# Side-chain swaps in a minibinder against a ClpS core domain protein

The target was an adaptor protein ClpS core domain-containing protein from a marine metagenome.

Target sequence: MEIVIETPQIQDPKRHVKVRPKIKKPNLFAVILVNDNFTTMEFVIYILKTIFEKSDEEAMAIMLNVHQKGKGTAGVYPFQIAEQKAYETKMAAQANEYPLQVELDEIDT

Starting binder sequence: SESYIERVRRRLAEFRKTNDSPDDAVDFMAEIFEEMKKNNADKLTPEERREFIKLFIDFMKLWEKRQAELKKQ

Here is the predicted structure of the unmutated complex.
């Protein structure tokens, strides 16, 4: 039985560009909470922790940003999930008689 | 000496005595929150972080209650 041992050589990486199919990935959507004068900070934190699954620290940061800048991103998701979370947020706000507005913004990649 | 949490509690109480502006309160809360994140986050135990969060939320509730009361006047 003979054992053939190849000596390792330093090889130049491939220089030729391989044609790769362009895979169109689904765009992501930001769910935007819009500040208003009636929805409480406490309610915004509750929504962020429950519907958007944010930690206490994340929820507080987003809530402060909404208040200071007029709008804030609650999370980023594929369209169907973003739409569902926006709907849940609108329903929760309506159930508590808050006028909280929710927008979906497509994120360019 | 005064613990970090006791100092935060004191600063929150002092702010309430001297300020009625809602915009100033949000800016103050943001400042306190950023200080916790930048200067003390790695030095705080998980229990201290939870206590900070509770103090912060309690402050927000008191502030919002006060704003609602002022609107009734």
């Amino acid at each position: 039985m003979e054992i053939v041992i190849e000596t390792p050589q330093i090889q130049d990486p491939k220089r030729h560009v391989k044609v790769r199919p362009k895979i169109k990935k689904p765009n992501l959507f930001a769910v935007i909470l819009v500040n208003d004068n009636f929805t409480t900070m406490e309610f915004v934190i509750y929504i962020l922790k429950t519907i958007f699954e944010k930690s206490d620290e994340e929820a507080m940061a987003i809530m402060l940003n909404v208040h200071q800048k007029g709008k804030g991103t609650a999370g980023v998701y594929p369209f169907q999930i973003a739409e569902q979370k926006a709907y849940e947020t609108k329903m929760a706000a309506q159930a508590n008689e808050y006028p909280l507005q929710v927008e979906l913004d497509e994120i360019d990649t | 000496s005064e613990s970090y949490i006791e100092r935060v509690r004191r600063r929150l109480a002092e702010f309430r005595k001297t300020n009625d502006s809602p915009d100033d309160a949000v800016d103050f809360m943001a400042e306190i929150f950023e200080e916790m994140k930048k200067n003390n986050a790695d030095k705080l135990t998980p229990e201290e972080r939870r206590e900070f969060i509770k103090l912060f939320i309690d402050f927000m509730k008191l502030w919002e209650k006060r704003q609602a009361e002022l609107k009734k006047q």

All structures and outcomes below are model predictions and have not been verified by experiment.

## Step 1: R49Y

With R49Y, predicted affinity diminished relative to the starting design, which remained the incumbent (the best design so far). Binder Arg49, in helix 3, had formed a salt bridge with target Glu57. Tyrosine hydrogen-bonded to and packed against that glutamate, but the neutral phenol probably made a poor substitute for a positive charge.

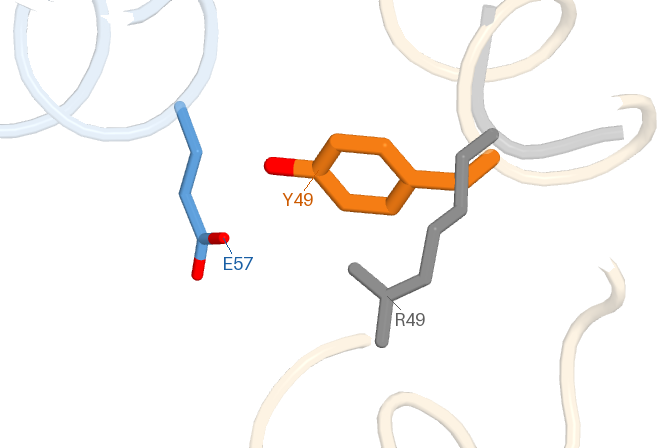
R49Y beside target Glu57, with the old side chain gray, the new one orange and the target blue. In every panel, a dashed line is a polar contact in that particular model; the text goes by what most predictions agree on, which may be fewer bonds.

## Step 2: E64T

For E64T, computed binding was sharply down. Binder Glu64, in helix 3, had rested against target Thr40 and Met41 and hydrogen-bonded to the Met41 backbone. The variant could not be placed reliably on the target, perhaps because threonine cannot reproduce a carboxylate's hydrogen bonding.

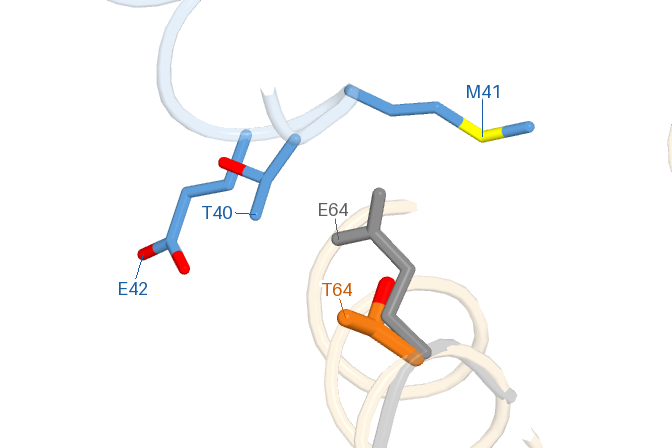
E64T laid onto the incumbent's pose, near target Thr40, Met41 and Glu42.

## Step 3: D27Q

In the D27Q variant, the modelled strength of binding persisted, and the swap was not adopted. Aspartate and glutamine at this helix 2 position both hydrogen-bonded to target Gln68, suggesting that the contact did not need a charge.

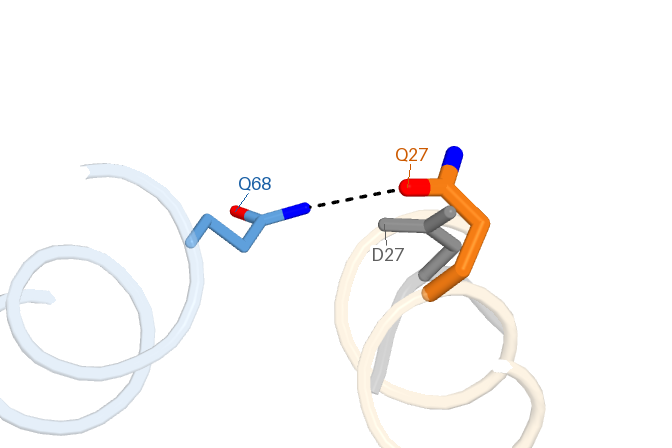
D27Q beside target Gln68.

## Step 4: K61L+E64K

K61L+E64K hurt predicted binding badly, leaving no dependable model of the complex. The swaps removed both binder Lys61, which had packed and formed a salt bridge with target Glu42, and the carboxylate that bonded to the target Met41 backbone. Their effects could not be separated here.

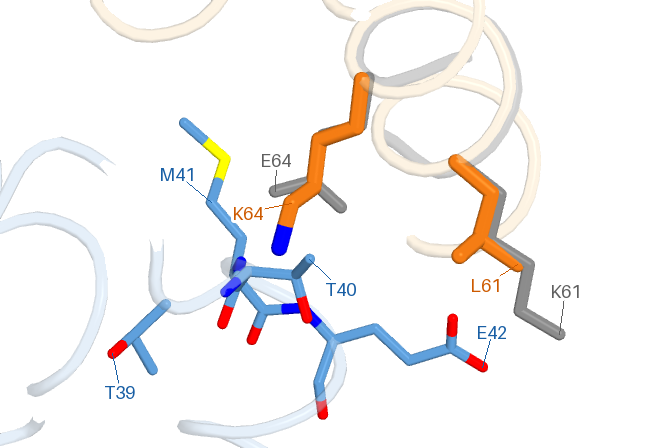
K61L+E64K laid onto the incumbent's pose, near target Thr39, Thr40, Met41 and Glu42.

## Step 5: F56N+K71Q

Computed binding worsened greatly with F56N+K71Q, and the binder's position became uncertain. In helix 3, Phe56 had packed against target Met60 and Leu64, while Lys71 had only grazed target Asn37. Trading an aromatic ring for a small amide on a hydrophobic surface was a plausible cause, although neither swap was tested alone.

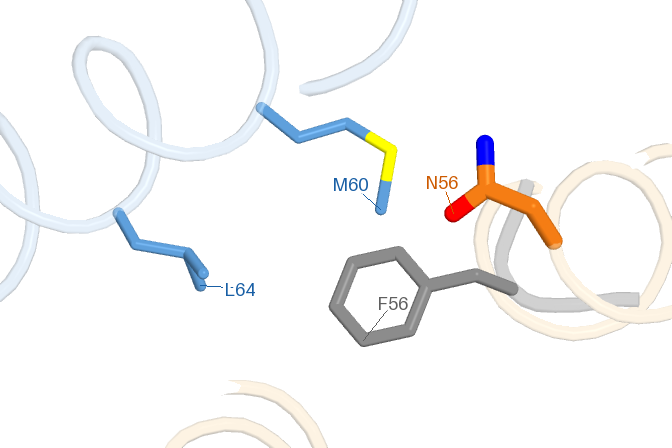
F56N laid onto the incumbent's pose, near target Met60 and Leu64.

## Step 6: V26N

The predicted affinity of V26N trailed the incumbent's by a wide margin. Binder Val26, in helix 2, had sat against target His67 and Gln68, and the variant had no trustworthy bound arrangement. Although these neighbors are polar, the site seemed to depend on the shape and nonpolar surface of valine.

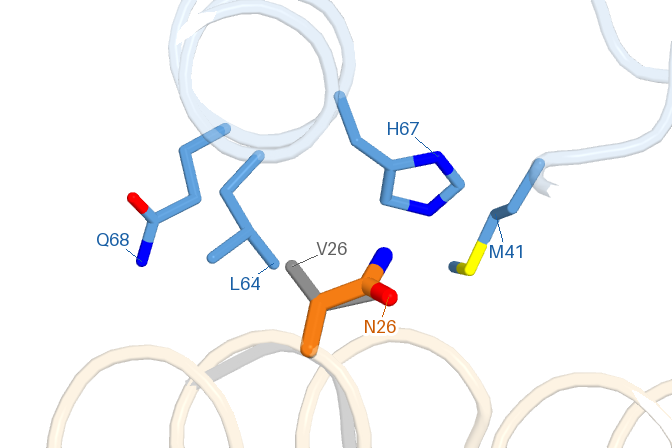
V26N laid onto the incumbent's pose, near target Met41, Leu64, His67 and Gln68.

## Step 7: F33K

Modelled affinity diminished steeply with F33K. From helix 2, binder Phe33 had covered target Glu57, Met60, Ala61 and Leu64. The lysine variant could not be positioned with confidence, probably because a flexible, charged chain suited this mostly hydrophobic patch poorly, even with a glutamate nearby.

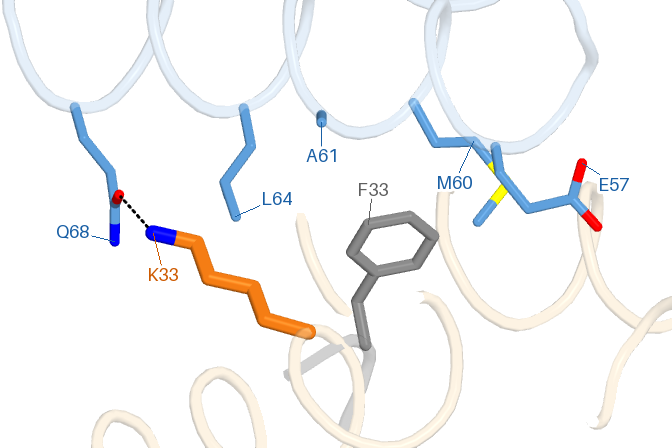
F33K with target Glu57, Met60, Ala61, Leu64 and Gln68.

## Step 8: E64K

With E64K alone, predicted binding was far down, again without a reliable complex. Lysine's ammonium group cannot accept a hydrogen bond from the target Met41 backbone, and any attraction to target Glu42 apparently did not compensate. This swap could therefore have accounted for step 4, leaving the effect of K61L unknown.

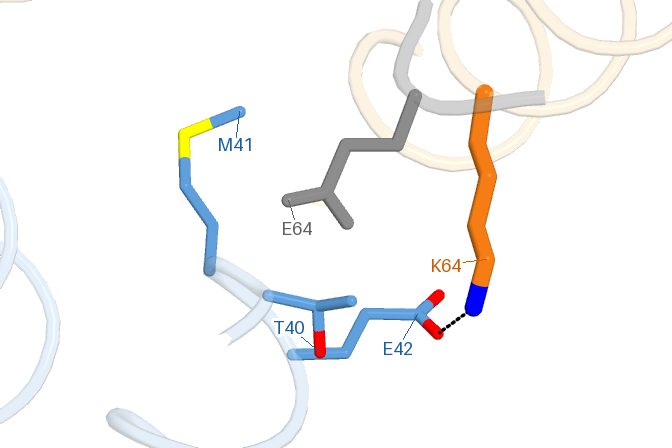
E64K with target Thr40, Met41 and Glu42.

## Step 9: V26P

For V26P, the computed strength of binding shrank drastically, and no convincing binding mode emerged. Proline is nonpolar, but its ring constrains the backbone and may have been unable to match valine's fit against target His67 and Gln68. As in step 6, similar size was not enough.

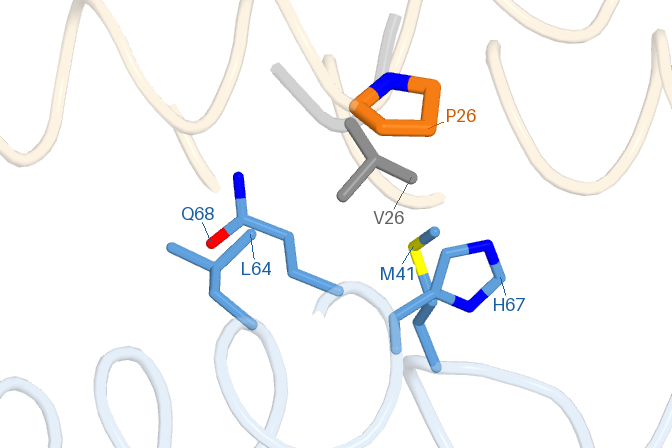
V26P laid onto the incumbent's pose, near target Met41, Leu64, His67 and Gln68.

## Step 10: I57F+K61R

I57F+K61R helped predicted binding and became the incumbent. Binder Ile57, in helix 3, had made no consistent contact, whereas phenylalanine reached target Ile45, Asp56 and Met60. Binder Arg61 preserved the salt bridge to target Glu42. Elsewhere, binder Met29 met target Leu64, while binder Ile53 and Phe56 lost contact with target Met60 and Leu64, respectively. The ring's added packing was a reasonable explanation, but the swaps were not tested separately.

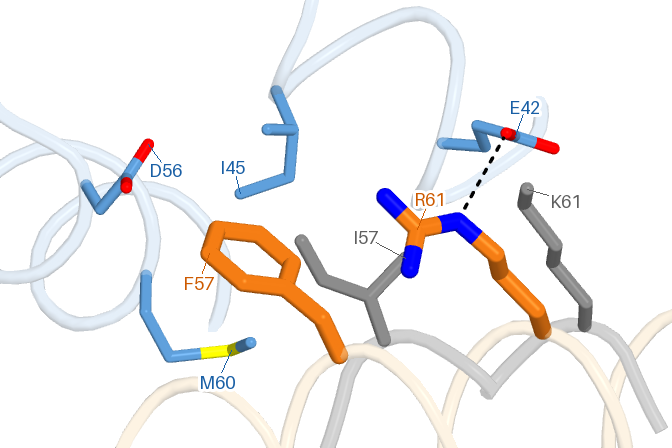
I57F+K61R with target Glu42, Ile45, Asp56 and Met60.

## Step 11: E64D

Modelled binding improved greatly with E64D, which was carried forward. In the incumbent, binder Glu64 had packed against target Thr40 and Met41 and hydrogen-bonded to the backbone of Met41 and Glu42, despite the latter's like charge. Aspartate kept all of these contacts. They lay at the start of a target helix, where exposed backbone NH groups favor a carboxylate.

The shorter side chain may have let the binder seat more snugly. Binder Val26, Ala30 and Ile53 gained packing against target Met41, Leu64 and Met60, respectively, although binder Met29 left target Leu64 and Ile53 left target Glu57.

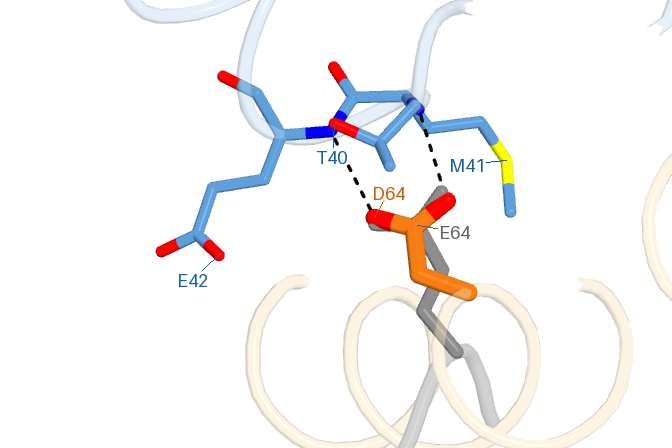
E64D with target Thr40, Met41 and Glu42.

## Step 12: R61N

The predicted affinity of R61N roughly equalled the incumbent's, and arginine was kept. Binder Arg61 had packed and formed a salt bridge with target Glu42, which asparagine only brushed. That ion pair thus appeared dispensable in this background.

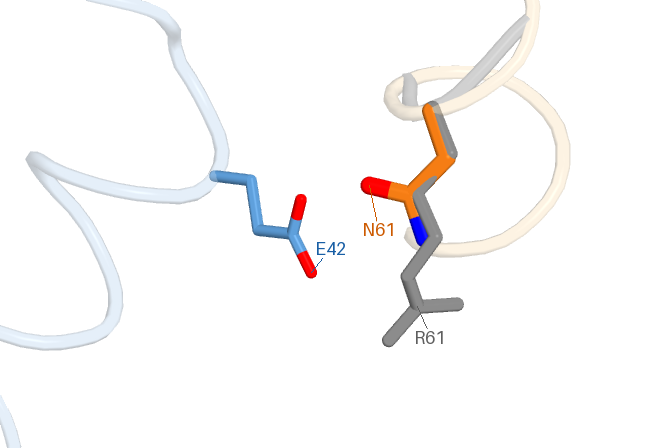
R61N beside target Glu42.

## Step 13: D64K

Computed affinity diminished severely with D64K. Lysine lost the aspartate's packing and backbone hydrogen bonds and made only marginal contact with target Glu42. Binder Arg61 also lost its hold on Glu42, and binder Phe56 left target Met63, although binder Met29 regained target Leu64. Bonding to the backbone seemed to matter far more than complementing the neighboring charge.

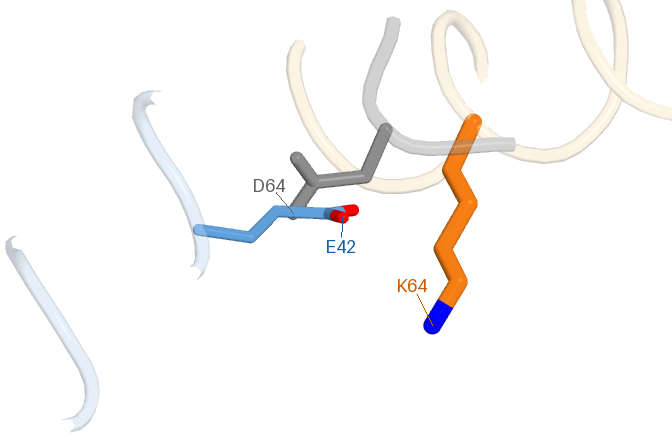
D64K beside target Glu42, with the incumbent laid onto the variant's pose.

## Step 14: F33M

For F33M, modelled binding was down, and phenylalanine stayed. Methionine still packed against target Met60 and Leu64 but no longer reached Glu57 or Ala61. Binder Met29 and Phe52 picked up target Leu64 and Met60, respectively, while binder Lys71 lost target Asn37. Together with step 7, this suggested that the patch rewarded both hydrophobicity and the breadth of a ring.

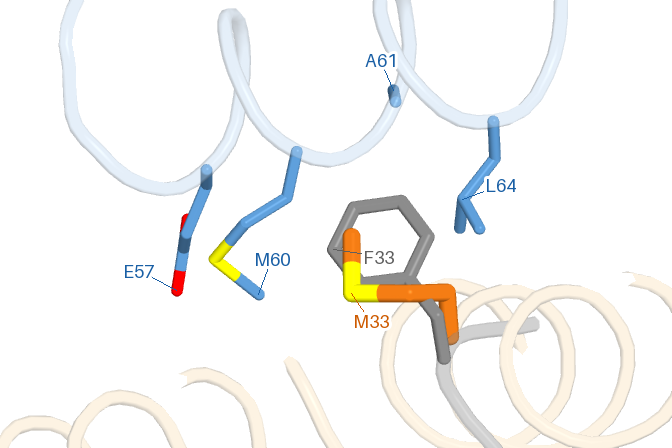
F33M with target Glu57, Met60, Ala61 and Leu64.

## Step 15: A30N

With A30N, the predicted strength of binding held level, and the incumbent was unchanged. Binder Ala30, in helix 2, had touched target Leu64. Asparagine kept that contact and added target Gln68, so the position apparently had room for a larger polar group but gained little from it.

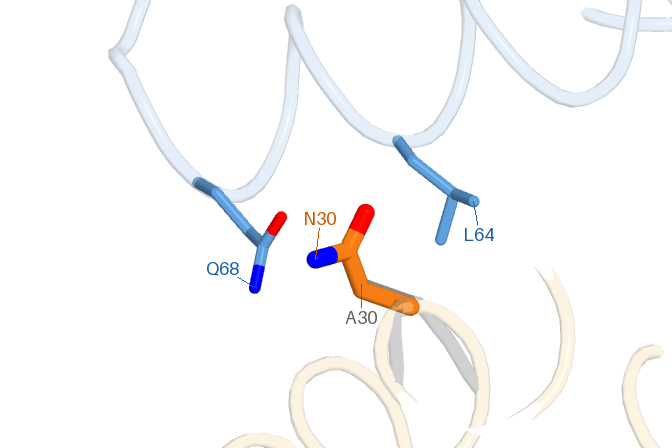
A30N with target Leu64 and Gln68.

## Step 16: Q67R

Q67R helped computed binding and was adopted. At this helix 3 position, glutamine and arginine both merely skimmed target Asn37, so the contacts did not explain the gain.

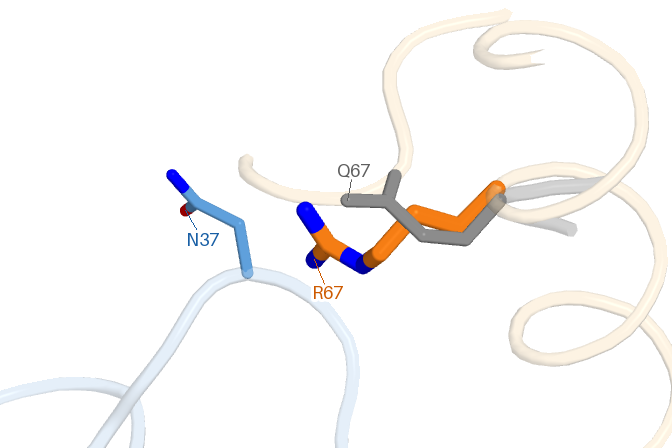
Q67R beside target Asn37.

## Final design: I57F+K61R+E64D+Q67R

The best design carried these four swaps, had a confidently modelled interface and was predicted to bind far better than the starting binder.

Final binder sequence: SESYIERVRRRLAEFRKTNDSPDDAVDFMAEIFEEMKKNNADKLTPEERREFIKLFFDFMRLWDKRRAELKKQ

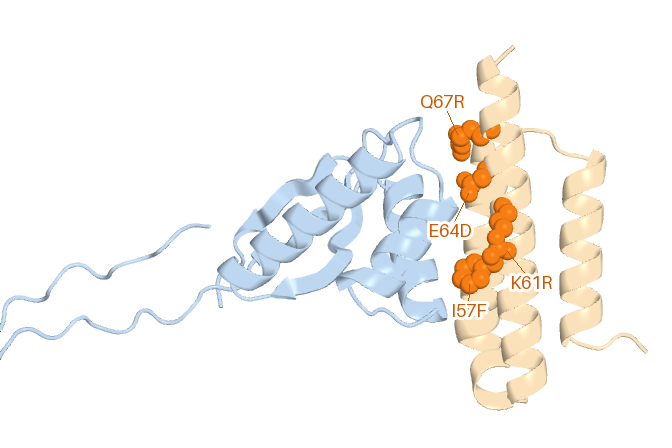
The final complex, with the target pale blue, the binder pale orange and the side chains that differ from the start as orange spheres.

## What the predictions favor against this target

The predictions favor a carboxylate at binder position 64, preferably aspartate, bonded to the backbone of target Met41 and Glu42. They also favor broad hydrophobic coverage of target Met41, Ile45, Met60, Met63 and Leu64. Binder Phe33, Phe56 and Phe57 supplied the rings, supported by binder Met29, Ile53 and Met60, while binder Val26 fitted against target Met41 and His67.

Among the polar positions, arginine was preferred to tyrosine at binder position 49, opposite target Glu57, and to glutamine at 67. Binder positions 27, 30 and 61 tolerated neutral amides.

The models argue against lysine or threonine at binder position 64, asparagine or proline at 26, and lysine or, less strongly, methionine at 33. A small polar residue at binder position 56 is also suspect, though it was tested only alongside another swap.